Mutations in a nanobody designed against a DUF4399 domain-containing protein

The surface covered by the nanobody was a patch of loops and neighboring strands on a DUF4399 domain-containing protein from Nitrospinota, with a mixture of charged, polar and hydrophobic side chains. All structures and binding effects described here were computed, and none was measured.

Target sequence: MEPKVTITEPANKAKIFSPVKVCMEVGGITVEPAKKGVNPGKGHHHILFSSLPVDLSQPIGKAEIHMGGGSACQTFELDPSRHVIIALFADGKHIPIKPIVTDRVMITVK

Starting nanobody sequence: EVQLVESGGGVVQPGGSLRLSCVASRIPISLFSMAWYRQTPGNQRDWLATITVLDYISYADSVKGRFTVSRDNAKNTVYLQMNSLRPEDTALYYCRDSNHGYWGQGTLVTVSS

Here is the predicted structure of the unmutated complex.
């Protein structure tokens, strides 16, 4: 099975109120805490509200959302606007798995 | 942690203009969605405007056409240009980091003859 991440919540194009719960599911890969190190086919979720990193060979920036404990969901107090939410899967050193494992949705927070 | 400091508040007559600034520290604002809120005594904070990291901009109906949000990533600063001010715009104005939930301490705007 090809590695995959899917944003299961919120739905793409959703028009919703804050707080926004963001949840992801994986296929062909396994979620584990970052402290377990770099293990083939394993890693943890990151959430970006910006764009994908230009250089995928580098660790995801520290200011981005790192779900390093291995959680699949996180809740955000987002202000009213259109928001792009990007899921990006990376190894224990926060380097994106290749080929890239990502998903994105666009929502409107009312 | 991010620290946000608002400035530019003051006393202005109705119909006047003010420009508020919100300077962020420690982390570049190019990575944050930022918002402006205001609060009057005894009330909850009211959302006014959002500028996302991708420059999507939204305004509350009460300020649309009069207020303009912008940012300067090089100065790590978000601005709120307030035109055609009215007495009901009198409030404590806050900026907020949407992604991390941090608030500034606020800057007071008084619109009075």

Residues are numbered sequentially along each chain, without an antibody numbering scheme. In the starting model, the nanobody's A35, Y37, T50, R96 and S98 converged on target D79, while framework W47 lay against target P80. CDR2 extended over target F49, S50 and the strand from S81 to V84, and CDR1 reached target A63. Each variant was made from the baseline, the best design up to that point, and compared with it. All mutations were in the nanobody.

The first variant combined I27W in CDR1 with S98G in CDR3, and predicted affinity rose sharply. Tryptophan rested on target A63, as isoleucine had, and nanobody L31 gained contact with the same residue. Serine had hydrogen-bonded to target D79, including its backbone, whereas glycine only grazed target E77, L78 and D79. The design thus improved despite losing hydrogen bonds, perhaps because glycine eased a tight fit, although the two mutations could not be separated. Both entered the baseline.

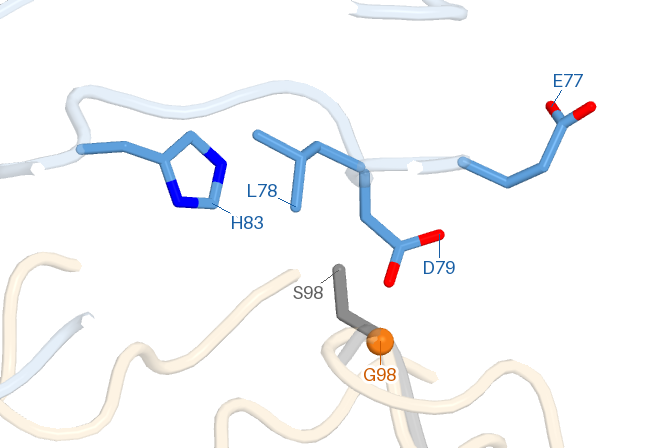
S98G is shown near target E77, L78, D79 and H83, with the old side chain in gray, the new one in orange and target residues in blue. Each close-up shows one of several predicted models, with close polar atoms joined by dashes; some don't hold up in repeat predictions, and the text doesn't count them.

G101S, in CDR3, was predicted to be severely damaging and was discarded. Glycine had made no consistent contact with the target, yet with serine the complex could not be modelled reliably. The contacts did not explain this; the loop may need a backbone shape that glycine adopts more easily.

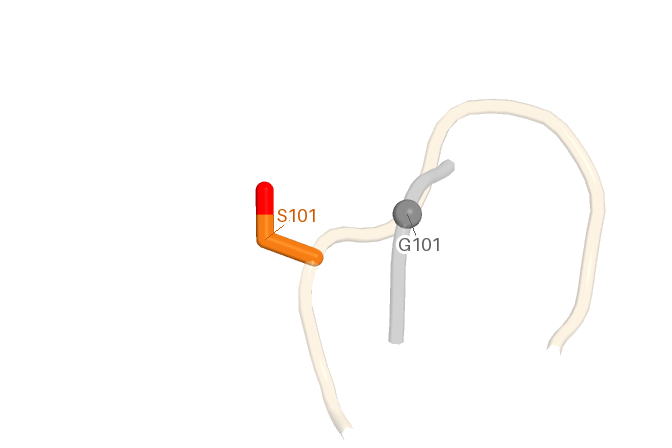
G101S is superimposed on the baseline pose, with no target residue close enough to be drawn.

With S33I in CDR1, the nanobody was predicted to bind better. Serine had scarcely reached target H83, while isoleucine lay against both H83 and target F49. A branched hydrocarbon suits these ring faces, and covering them apparently outweighed the packing lost elsewhere: nanobody L31 on target A63, Y37 on target D79 and L54 on target S50. I33 was carried forward.

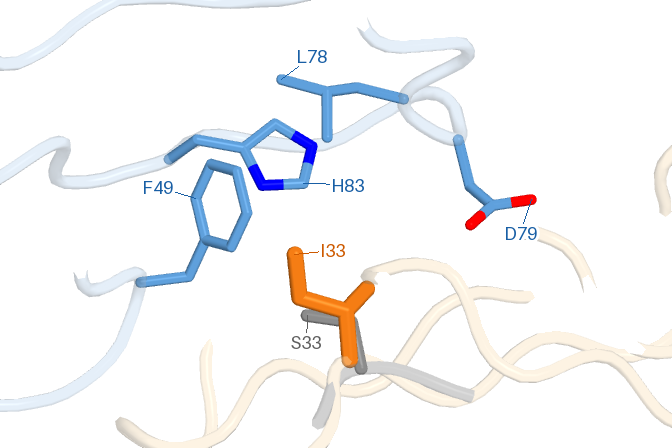
S33I is shown with target F49, L78, D79 and H83.

Combining I33G and A35T in CDR1 with S58W in CDR2 lowered predicted affinity steeply. In the baseline, I33 had covered target F49 and H83, A35 had adjoined target D79, and S58 had touched target S81. The variant had no dependable binding geometry. Removing a hydrophobic side chain and enlarging two small ones could each have contributed, and none of the changes was kept.

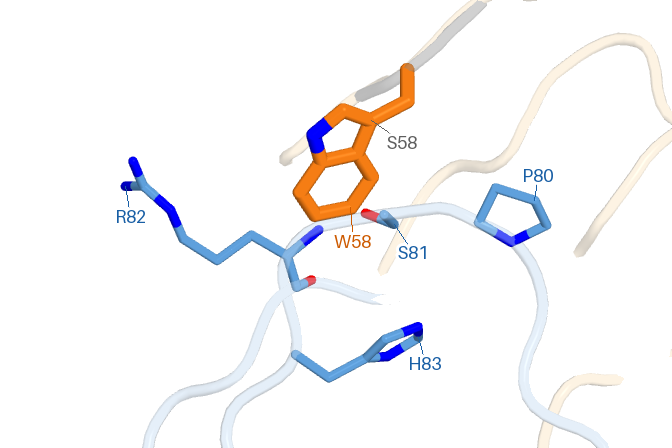
S58W is overlaid on the baseline pose beside target P80, S81, R82 and H83.

N99V, in CDR3, was predicted to be tolerated, with essentially no change in binding. Valine maintained the contact asparagine had made with target F49 and also reached target I65. Although both are hydrophobic partners, the added contact brought no computed benefit, and N99 stayed.

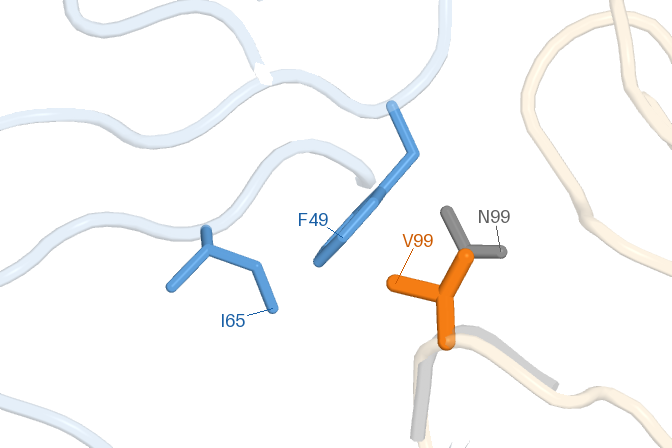
N99V is shown next to target F49 and I65.

The pair W27I and S58A was computed to be highly unfavorable. It restored the original isoleucine opposite target A63 and removed the serine hydroxyl beside target S81, and the resulting placement of the nanobody was uncertain. Either the smaller surface at position 27 or the loss of polarity at position 58 might have been responsible. The baseline was unchanged.

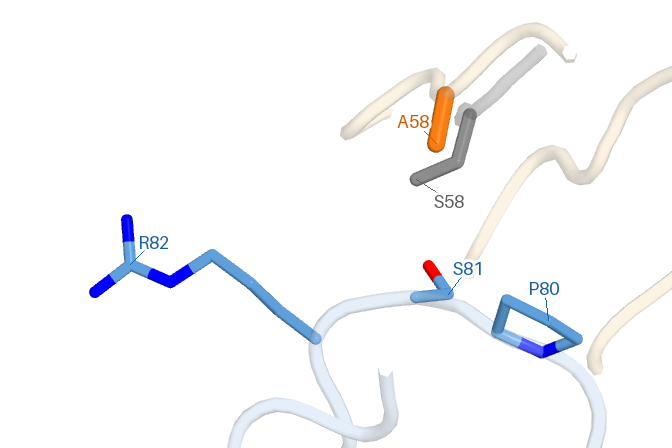
S58A is shown with target P80, S81 and R82.

S58K alone was predicted to impair binding greatly and was dropped. Serine had sat against target S81, and had hydrogen-bonded to it in the starting model; with lysine, no trustworthy complex emerged. A small polar residue seemed to suit this edge of the interface, where a long, positively charged one would also lie near target R82.

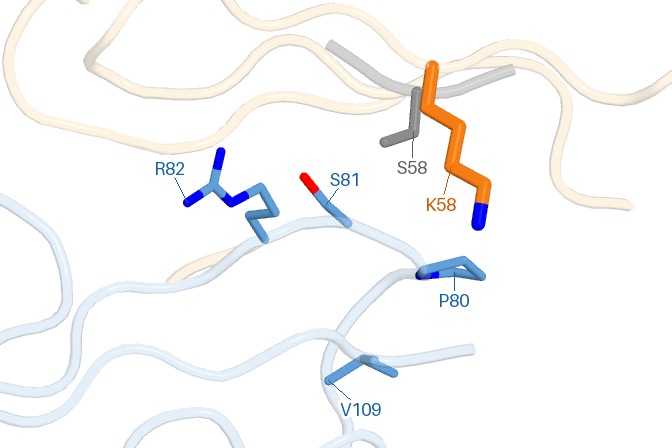
S58K is shown with target P80, S81, R82 and V109.

Predicted affinity fell far below the baseline when V53Q in CDR2 was joined with R96N and G98K in CDR3. V53 had rested on target S50, and R96 had formed a salt bridge with target D79 and a hydrogen bond to the backbone of target E77. The new contacts could not be established. Asparagine lacks arginine's reach and charge, and lysine may not have fitted in the space left by glycine, but no single cause was isolated. All three were rejected.

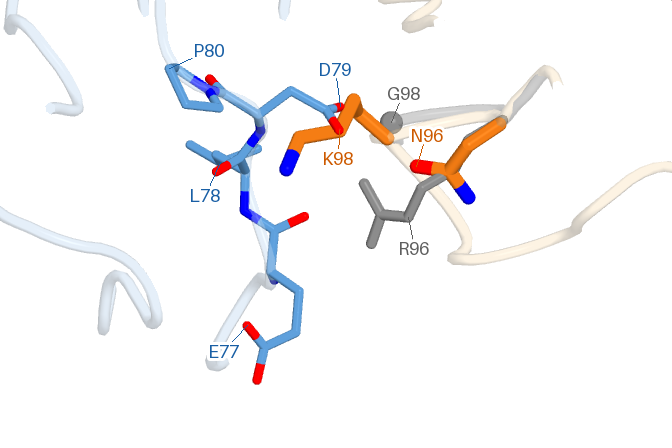
G98K and R96N are superimposed on the baseline pose near target E77, L78, D79 and P80.

A variant carrying A35G and, in CDR2, Y56Q was predicted to bind much worse. It removed the methyl group against target D79 and the aromatic ring against target R82, and its orientation on the target was unresolved. Both mutations reduced nonpolar surface, a plausible reason for the decline, and neither was retained.

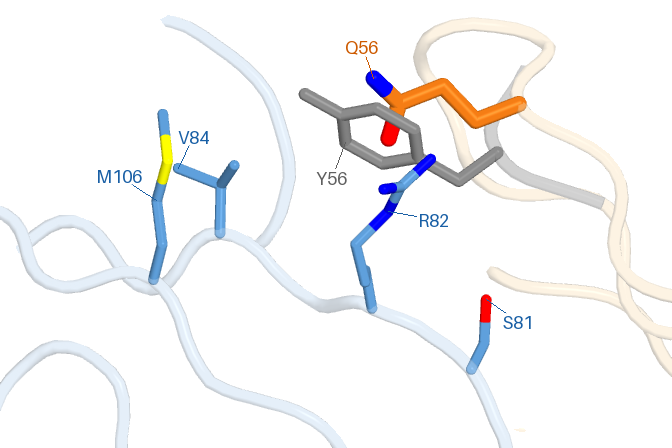
Y56Q is shown with target S81, R82, V84 and M106.

L31M in CDR1, together with T50S and S58K in CDR2, was predicted to be very damaging. L31 had only skimmed target A63 and E64, whereas T50 had fitted against target D79 and S81 and hydrogen-bonded to the backbone of target P80. No reliable arrangement was found for the variant, which was set aside. Because S58K had already had a large effect alone, the result said little about the other two mutations.

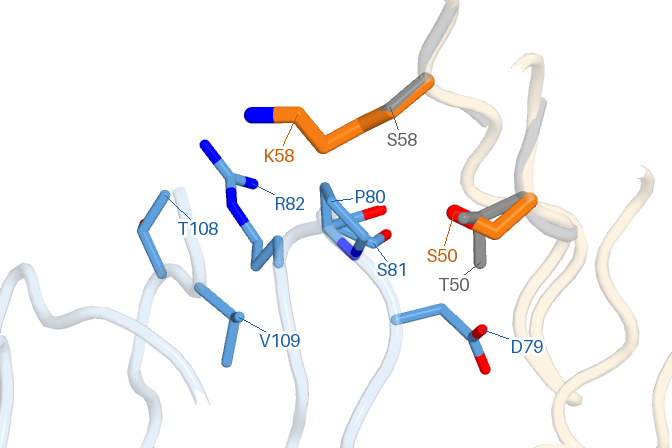
T50S and S58K are overlaid on the baseline pose near target D79, P80, S81 and R82.

L31H in CDR1, with L54F and Y56W in CDR2, was predicted to improve binding. Histidine replaced leucine's marginal contacts with packing and a hydrogen bond to target E64, whose carboxylate is a good acceptor. Phenylalanine kept leucine's contact with target V84 and added target S50. Tryptophan remained on target R82, as tyrosine had, and extended to target V84 and M106, while nanobody S58 lost its contact with target S81. Larger rings probably covered the hydrophobic patch more fully, though the gain could not be assigned to one mutation. All three joined the baseline.

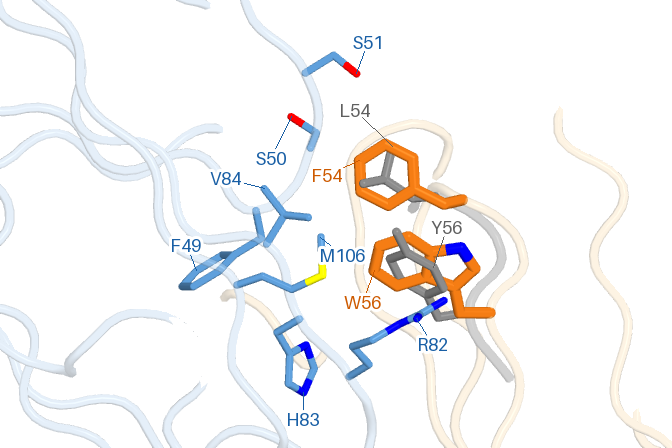
Y56W and L54F are shown with target residues including F49, S50, R82, V84 and M106.

A35L caused a large fall in predicted affinity and was not adopted. Alanine had fitted directly against target D79, and with leucine the nanobody could not be placed with any certainty. The larger side chain probably crowded the aspartate and its polar partners. The earlier threonine and glycine variants were consistent with a close fit for alanine, although both carried other mutations.

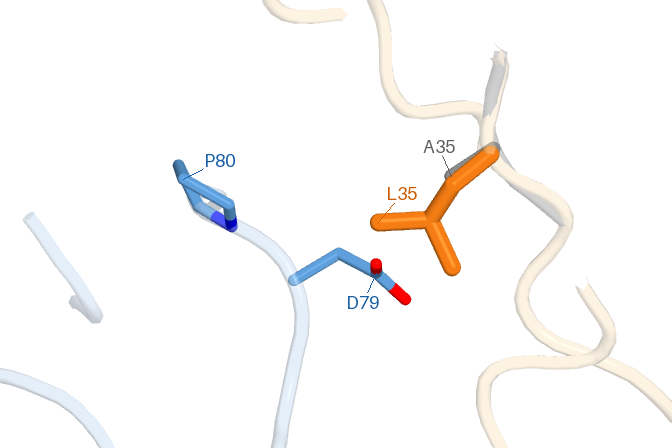
A35L is superimposed on the baseline pose beside target D79 and P80.

The combination of H31K, W56I and N99Y was computed to be strongly unfavorable. Lysine lost histidine's hydrogen bond to target E64 and merely brushed target S50. Isoleucine gave up tryptophan's packing on target R82, V84 and M106, making only faint contact with target S81 and R82. Tyrosine stayed on target F49 and added hydrogen bonds to the backbone of target F49 and S50, but these apparently did not offset the losses. The baseline stood.

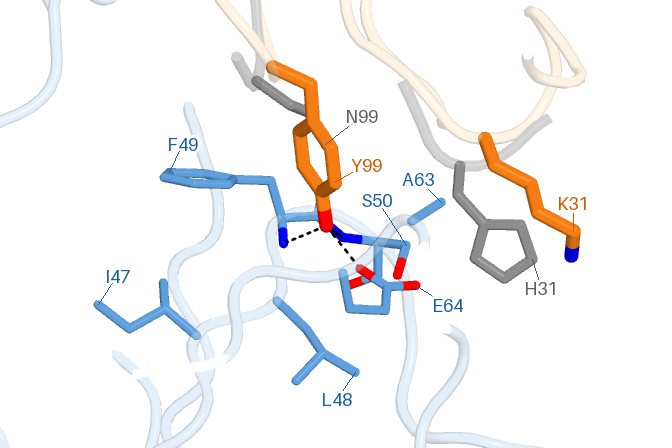
N99Y and H31K are shown with target residues including F49, S50, A63 and E64.

W27D left predicted affinity about level. Tryptophan had lain against target K62 and A63, which aspartate hardly reached. Nanobody H31 gained contact with target A63, W56 gained contact with target H83, and a hydrogen bond to the backbone of target A63 passed from nanobody H100 to N99. These adjustments, or the negative charge near target K62, may have compensated. W27 was kept, but a large ring was evidently not essential there in this background.

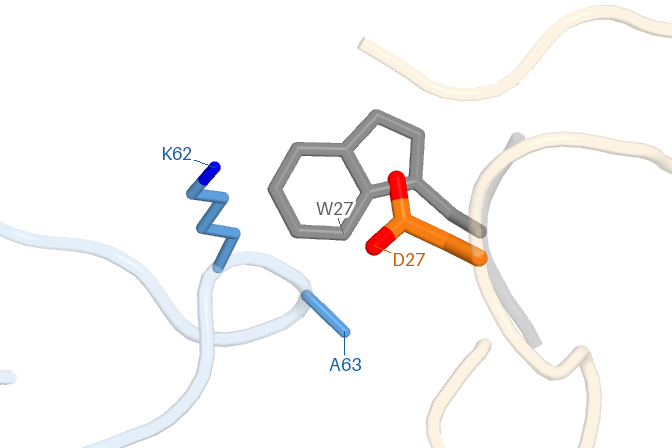
W27D is shown beside target K62 and A63.

With R96S, the nanobody was predicted to bind far worse, and no dependable complex was obtained. Serine is too short and uncharged to reproduce arginine's salt bridge with target D79, and is unlikely to reach the backbone of target E77. This single mutation supported a central role for R96, which remained in the baseline.

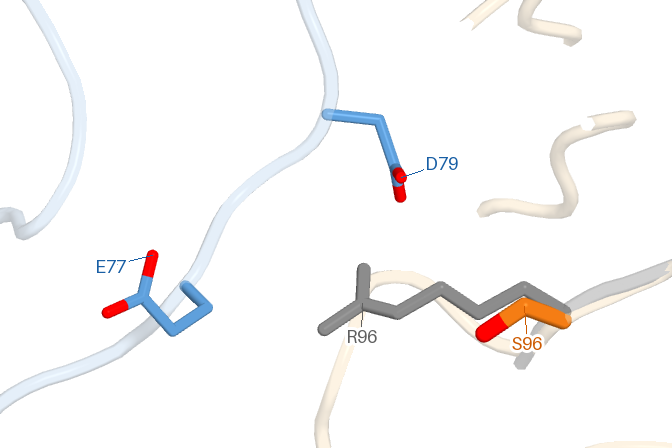
R96S is overlaid on the baseline pose with target E77 and D79.

T50S was predicted to impair binding substantially. Serine preserved the hydrogen bond to the backbone of target P80 but lost threonine's packing against target D79 and S81. Since the two residues differ by one methyl group, that group appeared to matter by filling space or by holding the hydroxyl in position. Threonine was retained.

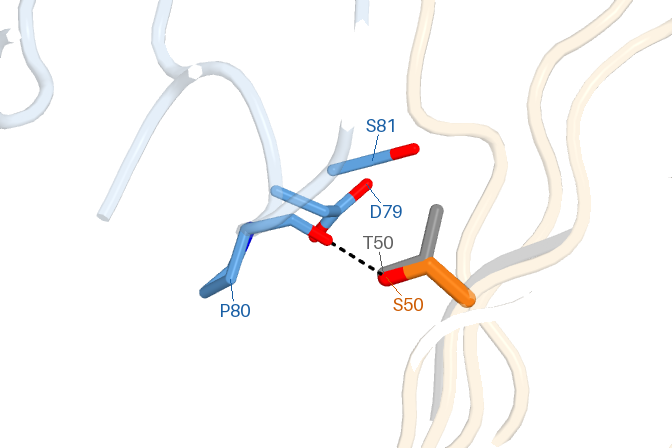
T50S is shown with target D79, P80 and S81.

Introducing W27I, W56F and G98S together brought predicted affinity down markedly. Isoleucine kept contact with target A63 but lost target K62, and phenylalanine kept target R82 and M106 but lost target V84. Serine restored the hydrogen bonds to target D79, and new packing appeared between nanobody H31 and target A63, Y37 and target D79, and F54 and target S51. These additions did not rescue the variant, which was discarded. The result agreed with the first variant in favoring W27 with G98, though W56F confounded the comparison.

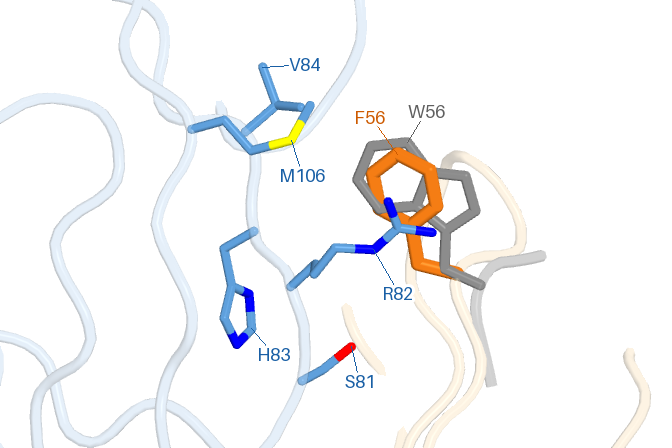
W56F is shown with target S81, R82, H83, V84 and M106.

F32W in CDR1, combined with R96S and N99M, was predicted to be heavily damaging and was rejected. F32 had contacted target A63, N99 had contacted target F49, and R96 had engaged target E77 and D79; the variant's own contacts could not be determined. R96S alone had been enough for a large decline, so the effects of the other two mutations remained unknown.

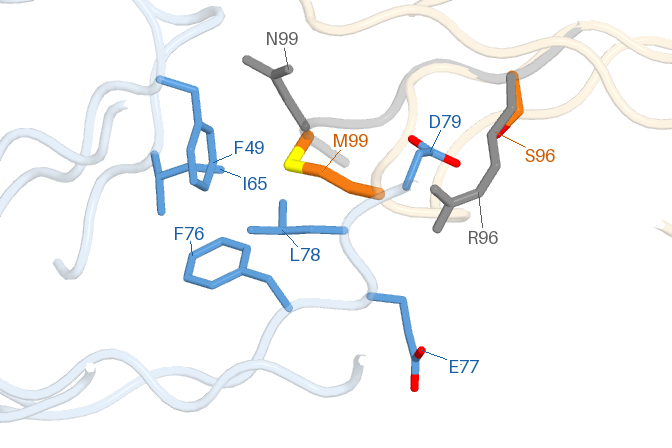
N99M and R96S are superimposed on the baseline pose near target F49, I65, E77 and D79.

The best design overall carried I27W, L31H, S33I, L54F, Y56W and S98G. It was predicted to bind far better than the starting nanobody, and its interface was modelled with confidence.

Final nanobody sequence: EVQLVESGGGVVQPGGSLRLSCVASRWPISHFIMAWYRQTPGNQRDWLATITVFDWISYADSVKGRFTVSRDNAKNTVYLQMNSLRPEDTALYYCRDGNHGYWGQGTLVTVSS

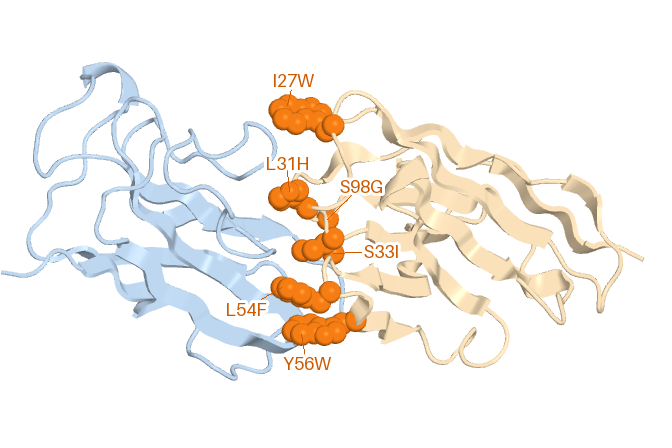
The whole final complex is shown with the target in pale blue, the nanobody in pale orange and the side chains that differ from the start as orange spheres.

The predictions favored a closely fitted core around target D79 and P80. On the nanobody, this called for arginine at 96 to supply the salt bridge, threonine at 50 for both packing and a backbone hydrogen bond, and a small alanine at 35. Framework Y37 and W47 completed the core but were never varied. Glycine at 98 was favored, although it was only tested alongside other mutations.

Around that core, the predictions favored a branched hydrophobic residue at nanobody position 33 against target F49 and H83. As a group, they also favored large aromatics at 54 and 56 over target S50, R82, V84 and M106, with histidine at 31 hydrogen-bonding to target E64. Nanobody positions 27 and 99 were more permissive, accepting aspartate and valine respectively. The clearest changes to avoid were removing the arginine at 96, trimming the threonine at 50, adding bulk at 35, placing lysine at 58 and replacing the glycine at 101. Additional contacts or hydrogen bonds did not by themselves ensure better predicted binding.